User: The target is Glutaredoxin 2 from unclassified Nocardioides.

Target sequence: MPLIPPVHHSAGTPATGSQPAAAMRVTVVESEACHFCEDALAALSGFAQDHEFALDVVDIRSQTGQALVQRHRPSLTPLVLVDGEFFSQGRLPRRKFAKLLTARGLDG

Starting nanobody: EVQLVESGGGVVQPGGSLRLSCVASRISDYIPLLAWYRQTPGNQRDWLATINHSGGTFYADSVKGRFTVSRDNAKNTVYLQMNSLRPEDTALYYCRDLGRLYWGQGTLVTVSS

All structures and binding effects here are computed rather than measured. What does p.Thr50Trp in the binder's CDR2 do?

Model: It is predicted to be strongly deleterious. Binder Thr50 hydrogen-bonds to target Ser45, and with tryptophan no reliable binding pose emerges. The large indole probably does not fit. The starting design remains the parent.

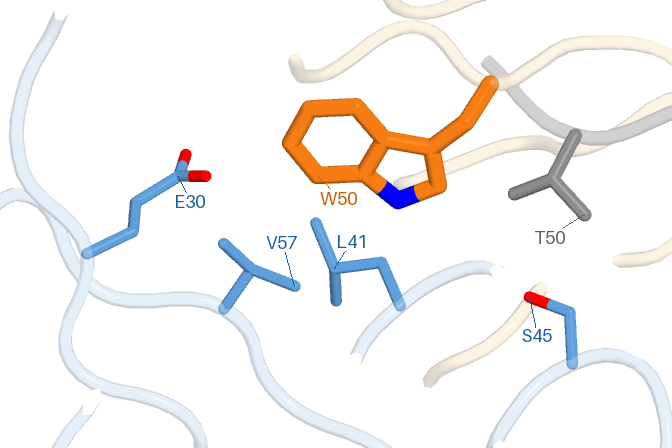
p.Thr50Trp, with the old side chain gray, the new one orange, and target Glu30, Leu41, Ser45 and Val57 blue. Dashes in these pictures mark polar contacts in a single prediction; some don't hold up in repeat predictions, and the text doesn't count them.

User: What about p.Ser54Gln in CDR2 with p.Leu98Ile and p.Leu101Tyr in CDR3?

Model: Predicted binding is much weaker, and the pose is uncertain. In the parent, Ser54 grazes target Glu30, Leu98 packs and pairs backbones with target Leu55, and Leu101 rests on target Pro20, Phe53 and Ala54. No single edit can be blamed.

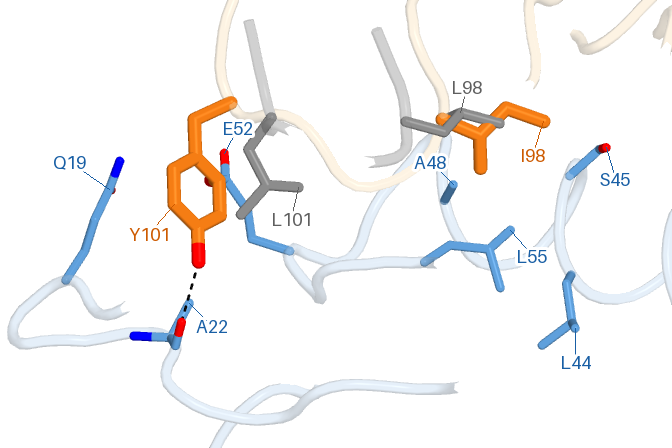
p.Leu101Tyr and p.Leu98Ile, with target residues including Ala48, Glu52 and Leu55.

User: And p.Leu98Thr alone?

Model: Computed binding goes down sharply, leaving no dependable pose. Threonine is shorter and more polar, so it probably cannot replace leucine's hydrophobic contact with target Leu55.

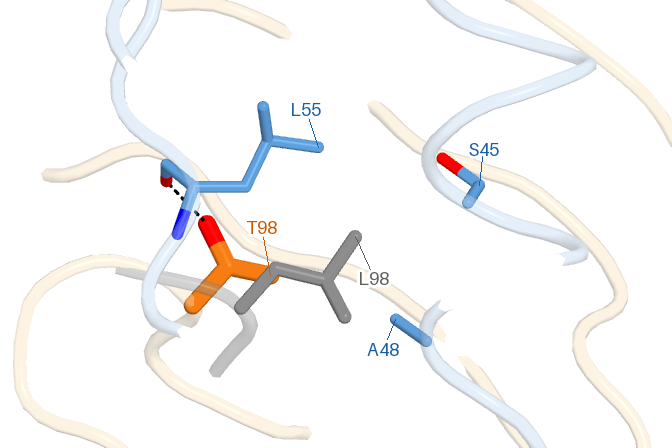
p.Leu98Thr with target Ser45, Ala48 and Leu55.

User: How about p.Asn52Tyr in CDR2 with p.Gly99Leu and p.Leu101Tyr in CDR3?

Model: The predicted effect is strongly negative. The parent's Asn52 hydrogen-bonds to target Glu30, and its Gly99 skims target Ala54, Leu55 and Asp56. All three edits add bulk, but without a trustworthy pose, crowding is only a guess.

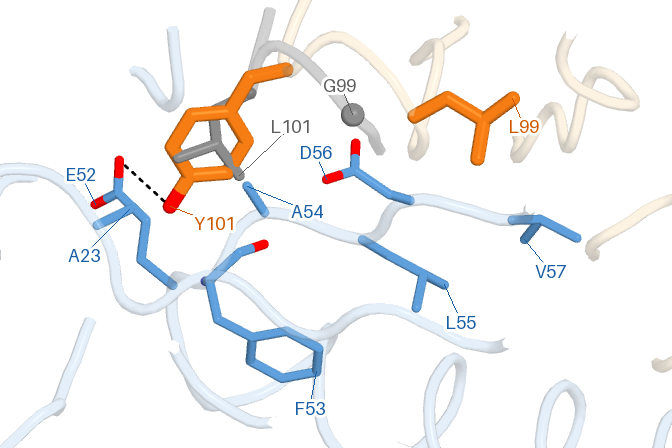
p.Leu101Tyr and p.Gly99Leu with target Ala23 and Glu52 through Val57.

User: What does p.Arg100Thr in CDR3 do?

Model: Predicted binding is improved, and this design becomes the parent. Binder Arg100 only brushes target Pro20, and threonine has no lasting contact, so the benefit seems indirect. As the binder shifts, its Arg96 trades a salt bridge with target Glu52 for a hydrogen bond to target Phe53's backbone. Its Leu101 exchanges target Ala54 for Glu52, and its His53 leaves target Val57.

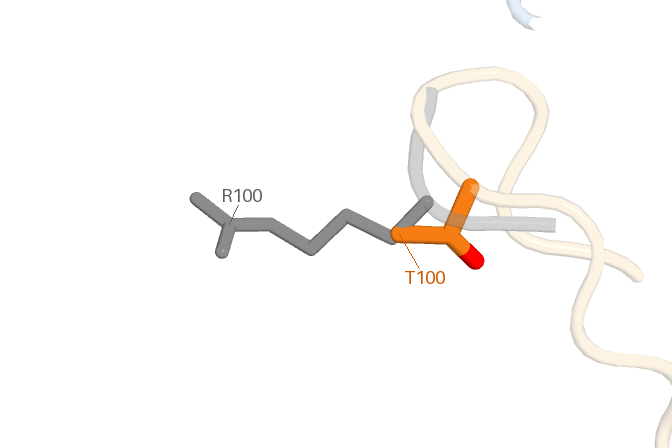
p.Arg100Thr, with no target residue near enough to draw.

User: And p.Leu98Phe?

Model: Predicted binding is greatly reduced. Phenylalanine keeps leucine's contacts with target Leu55 and adds target Ser45 and Ala48, but binder Gly99 loses its backbone hydrogen bond to that Leu55. The ring may push the loop out of alignment.

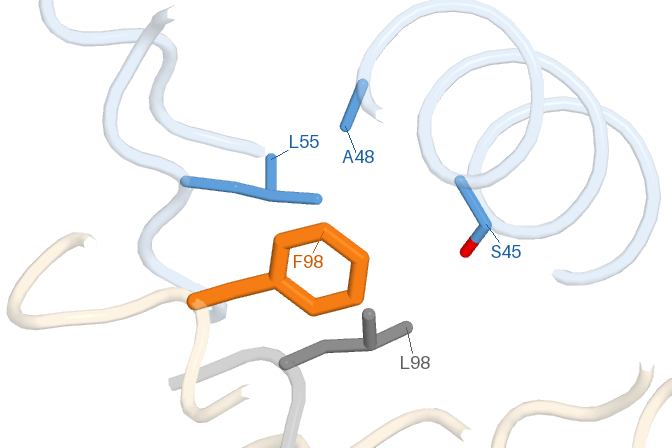
p.Leu98Phe with target Ser45, Ala48 and Leu55.

User: What about p.Phe58Tyr in CDR2?

Model: It is predicted to be deleterious. The ring still lies against target Glu38 and Leu41 and adds a hydrogen bond to target Glu30. The binder moves, regaining target Val57 through His53 but losing Arg96's bond to target Phe53. The new bond may not repay that rearrangement.

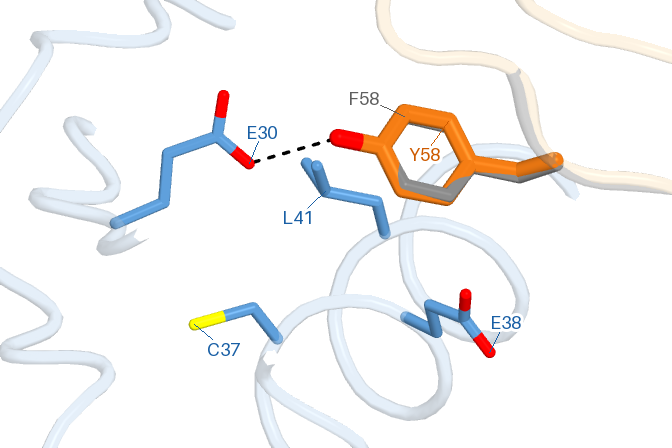
p.Phe58Tyr with target Glu30, Glu38 and Leu41, the old binder overlaid on the new pose.

User: How does p.Asn52Thr fare?

Model: Computed binding goes down. Asparagine's hydrogen bond to target Glu30 disappears, and threonine, probably too short to replace it, merely grazes target Leu41. The shifted binder recovers some starting contacts but loses hydrogen bonds to the target backbone at Phe53 and Leu55.

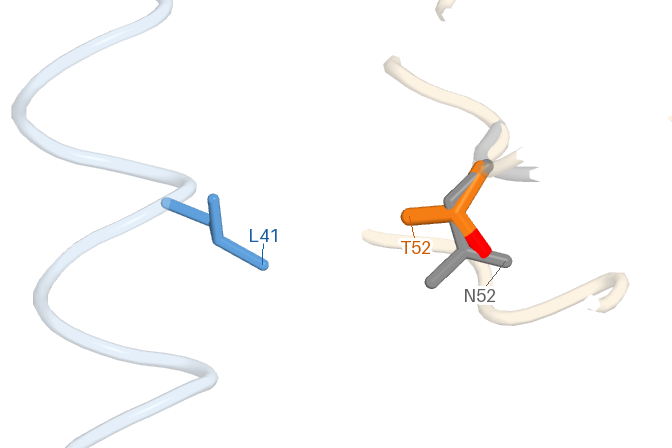
p.Asn52Thr with target Leu41, the old binder overlaid on the new pose.

User: What about p.Asn52Lys, p.Ser54Asp and p.Leu101Met together?

Model: Predicted binding is stronger, and all three edits pass into the parent. Binder Lys52 lies along target Glu30 and forms a salt bridge in place of the hydrogen bond. Binder Met101 keeps target Ala23, Glu52 and Phe53 and adds Ala54. Binder Asp54, replacing an unengaged serine, brings a potentially repulsive charge near Glu30. The pose also shifts, restoring binder Arg96's salt bridge. Lysine's charge pairing plausibly helps, but no edit is isolated.

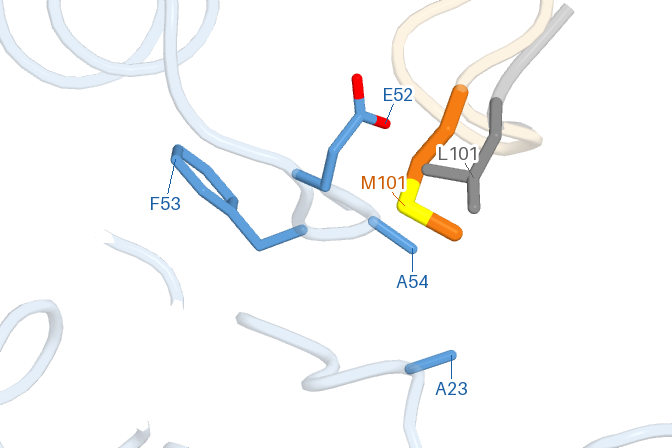
p.Leu101Met with target Ala23, Glu52, Phe53 and Ala54.

User: And p.Phe58Tyr, p.Gly99Thr and p.Met101Gly?

Model: The predicted effect is negative. Binder Tyr58 retains target Glu38 and Leu41, and binder Thr99's backbone bonds to target Arg25. Glycine, however, gives up methionine's packing, and binder Lys52 no longer rests against target Glu30. Lost packing may matter, though the tyrosine was also unfavorable alone.

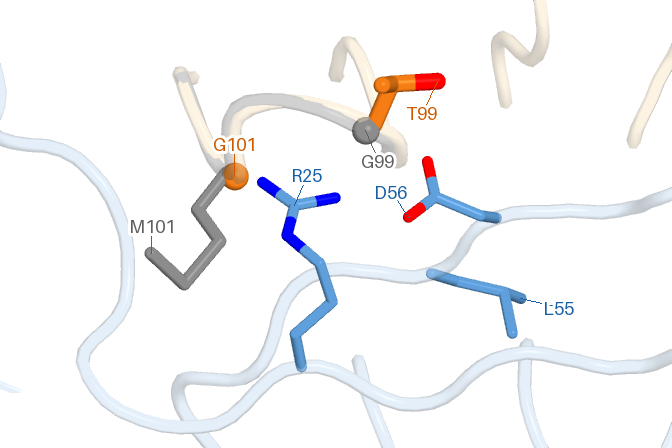
p.Met101Gly and p.Gly99Thr with target Arg25, Leu55 and Asp56, the old binder overlaid on the new pose.

User: What does p.Gly99Thr do by itself?

Model: Predicted binding is essentially unchanged, so the parent keeps glycine. Its light contacts give way to a hydrogen bond with target Leu55's backbone in a shifted pose. This suggests that the previous design suffers mainly from its other edits.

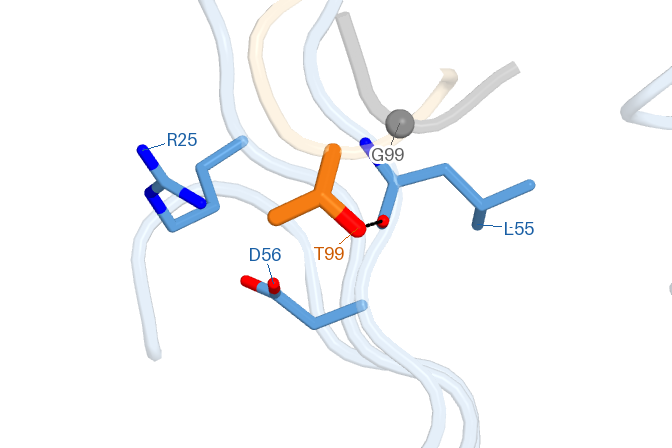
p.Gly99Thr with target Arg25, Leu55 and Asp56.

User: How about p.Thr50His?

Model: Predicted binding is weaker. Histidine preserves the bond to target Ser45 and reaches target Leu41 and Ala42. Meanwhile binder Phe58 loses Leu41, and binder Lys52 loses its packing against target Glu30. As with tryptophan, extra bulk seems to crowd this site.

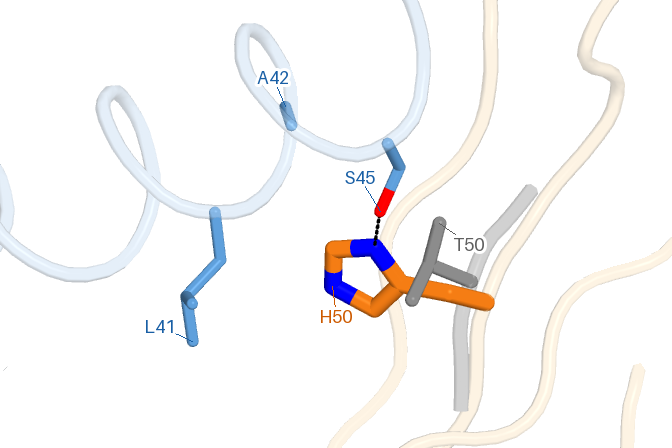
p.Thr50His with target Leu41, Ala42 and Ser45.

User: And p.Phe58Asn?

Model: It is predicted to be neutral and is not kept. Ring packing against target Glu38 and Leu41 gives way to a hydrogen bond with Glu38's backbone. Binder Leu33 and Thr50 settle onto Leu41, perhaps compensating.

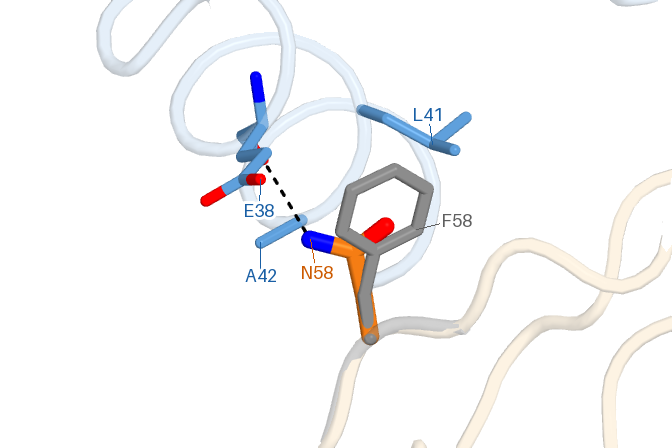
p.Phe58Asn with target Glu38, Leu41 and Ala42, the old binder overlaid on the new pose.

User: What about p.Met101Ile?

Model: Computed binding stays about level, and methionine remains. Isoleucine holds target Glu52 and Phe53 while exchanging target Ala23 and Ala54 for Gln19. Either hydrophobic side chain appears to serve.

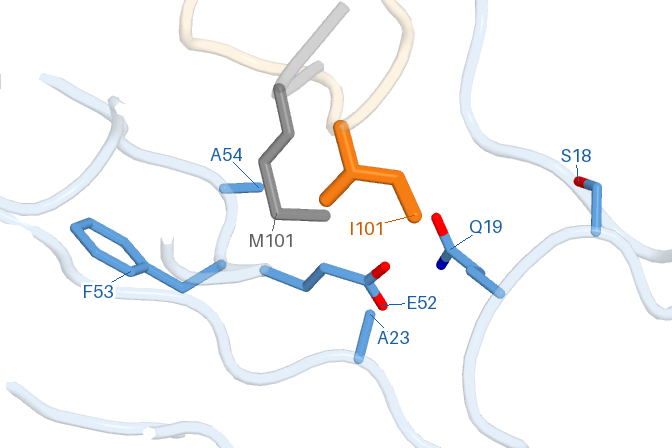
p.Met101Ile with target residues including Gln19, Glu52 and Phe53.

User: What does p.Phe58Asp do?

Model: The predicted effect is strongly negative, with no credible pose. Aspartate puts a negative charge where the ring meets target Glu38. Since similarly sized asparagine is tolerated, repulsion is a likely cause.

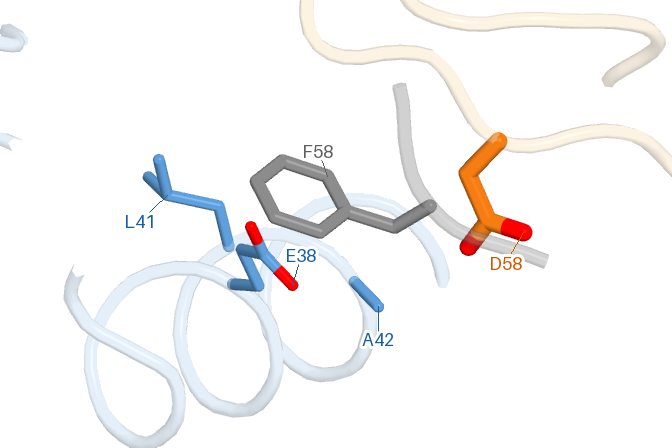
p.Phe58Asp with target Glu38, Leu41 and Ala42.

User: And p.Leu98Gly?

Model: Predicted binding is far weaker. The backbone bond to target Leu55 survives, but the side-chain packing vanishes. In the shifted binder's framework, Tyr37 loses target Ala48 and Arg45 loses target Gln49. Backbone pairing alone seems insufficient.

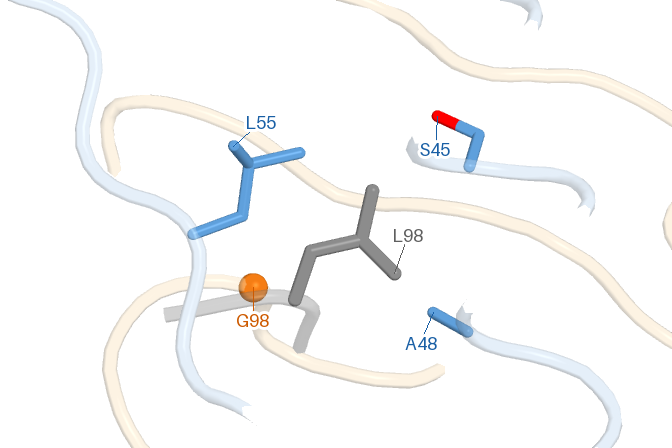
p.Leu98Gly with target Ser45, Ala48 and Leu55.

User: How does p.Phe58Val fare?

Model: Computed binding goes up, making this design the parent. Valine keeps target Glu38 and Leu41 and adds Ala42. Binder Leu33 and Thr50 also reach Leu41, although binder Tyr37 loses target Ala48. A compact hydrophobic side chain may let its neighbors close around the target helix.

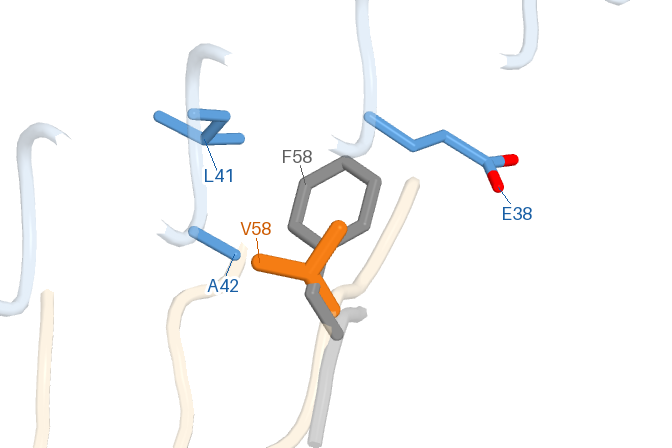
p.Phe58Val with target Glu38, Leu41 and Ala42.

User: What about p.Tyr102Asp in CDR3?

Model: It is predicted to be neutral, so tyrosine stays. Neither side chain contacts the target consistently, which may explain the indifference.

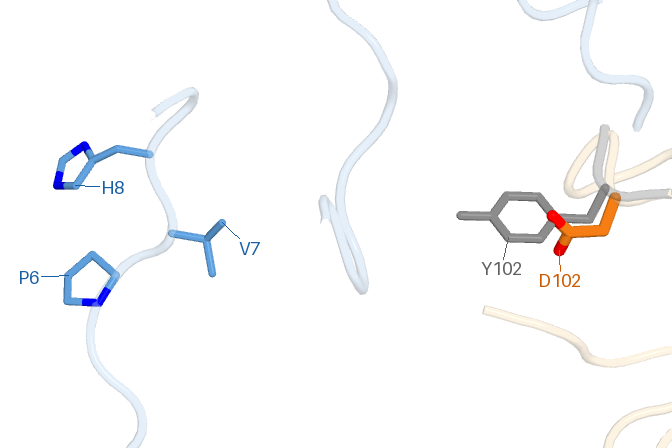
p.Tyr102Asp with target Pro6, Val7 and His8.

User: Which design is best overall?

Model: It carries p.Asn52Lys, p.Ser54Asp, p.Phe58Val, p.Arg100Thr and p.Leu101Met. Its predicted binding is much stronger than the starting design's, and its interface is modelled with confidence.

Final sequence: EVQLVESGGGVVQPGGSLRLSCVASRISDYIPLLAWYRQTPGNQRDWLATIKHDGGTVYADSVKGRFTVSRDNAKNTVYLQMNSLRPEDTALYYCRDLGTMYWGQGTLVTVSS

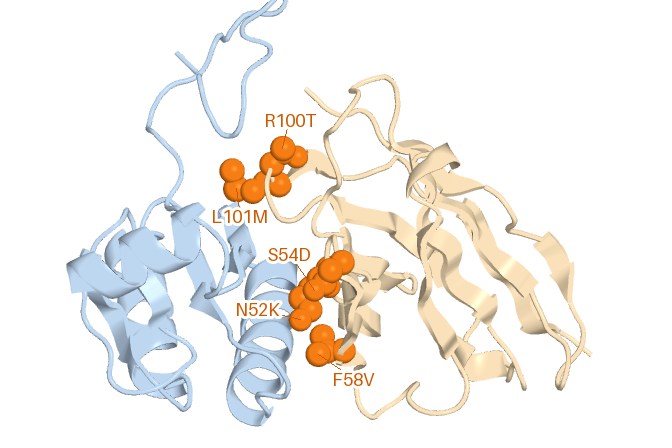
The final complex, with the target pale blue, the binder pale orange and the changed side chains as orange spheres.

User: What does this target want from a binder?

Model: The predictions favor gripping both the target helix around Leu41 and Ser45 and the strand around Leu55.

At the strand, they favor binder Leu98, which combines backbone pairing with hydrophobic packing, and a hydrophobic side chain such as methionine or isoleucine at binder position 101. Threonine is preferred to arginine at binder position 100, apparently indirectly.

Along the helix, binder Tyr37 and Trp47 engage target Ser45 and Gln49, while binder Arg96 holds target Ala48 and nearby Glu52, though none of these three is varied. The predictions favor small, hydrogen-bonding threonine at binder position 50 and compact, hydrophobic valine at 58. Binder position 52 seems to need a partner for target Glu30, with lysine favored only as part of a combined design.

The predictions argue against bulk at binder position 50, threonine at 52, tyrosine or especially aspartate at 58, and replacing Leu98. Extra contacts at one position can come with weaker predicted binding when neighbors lose theirs.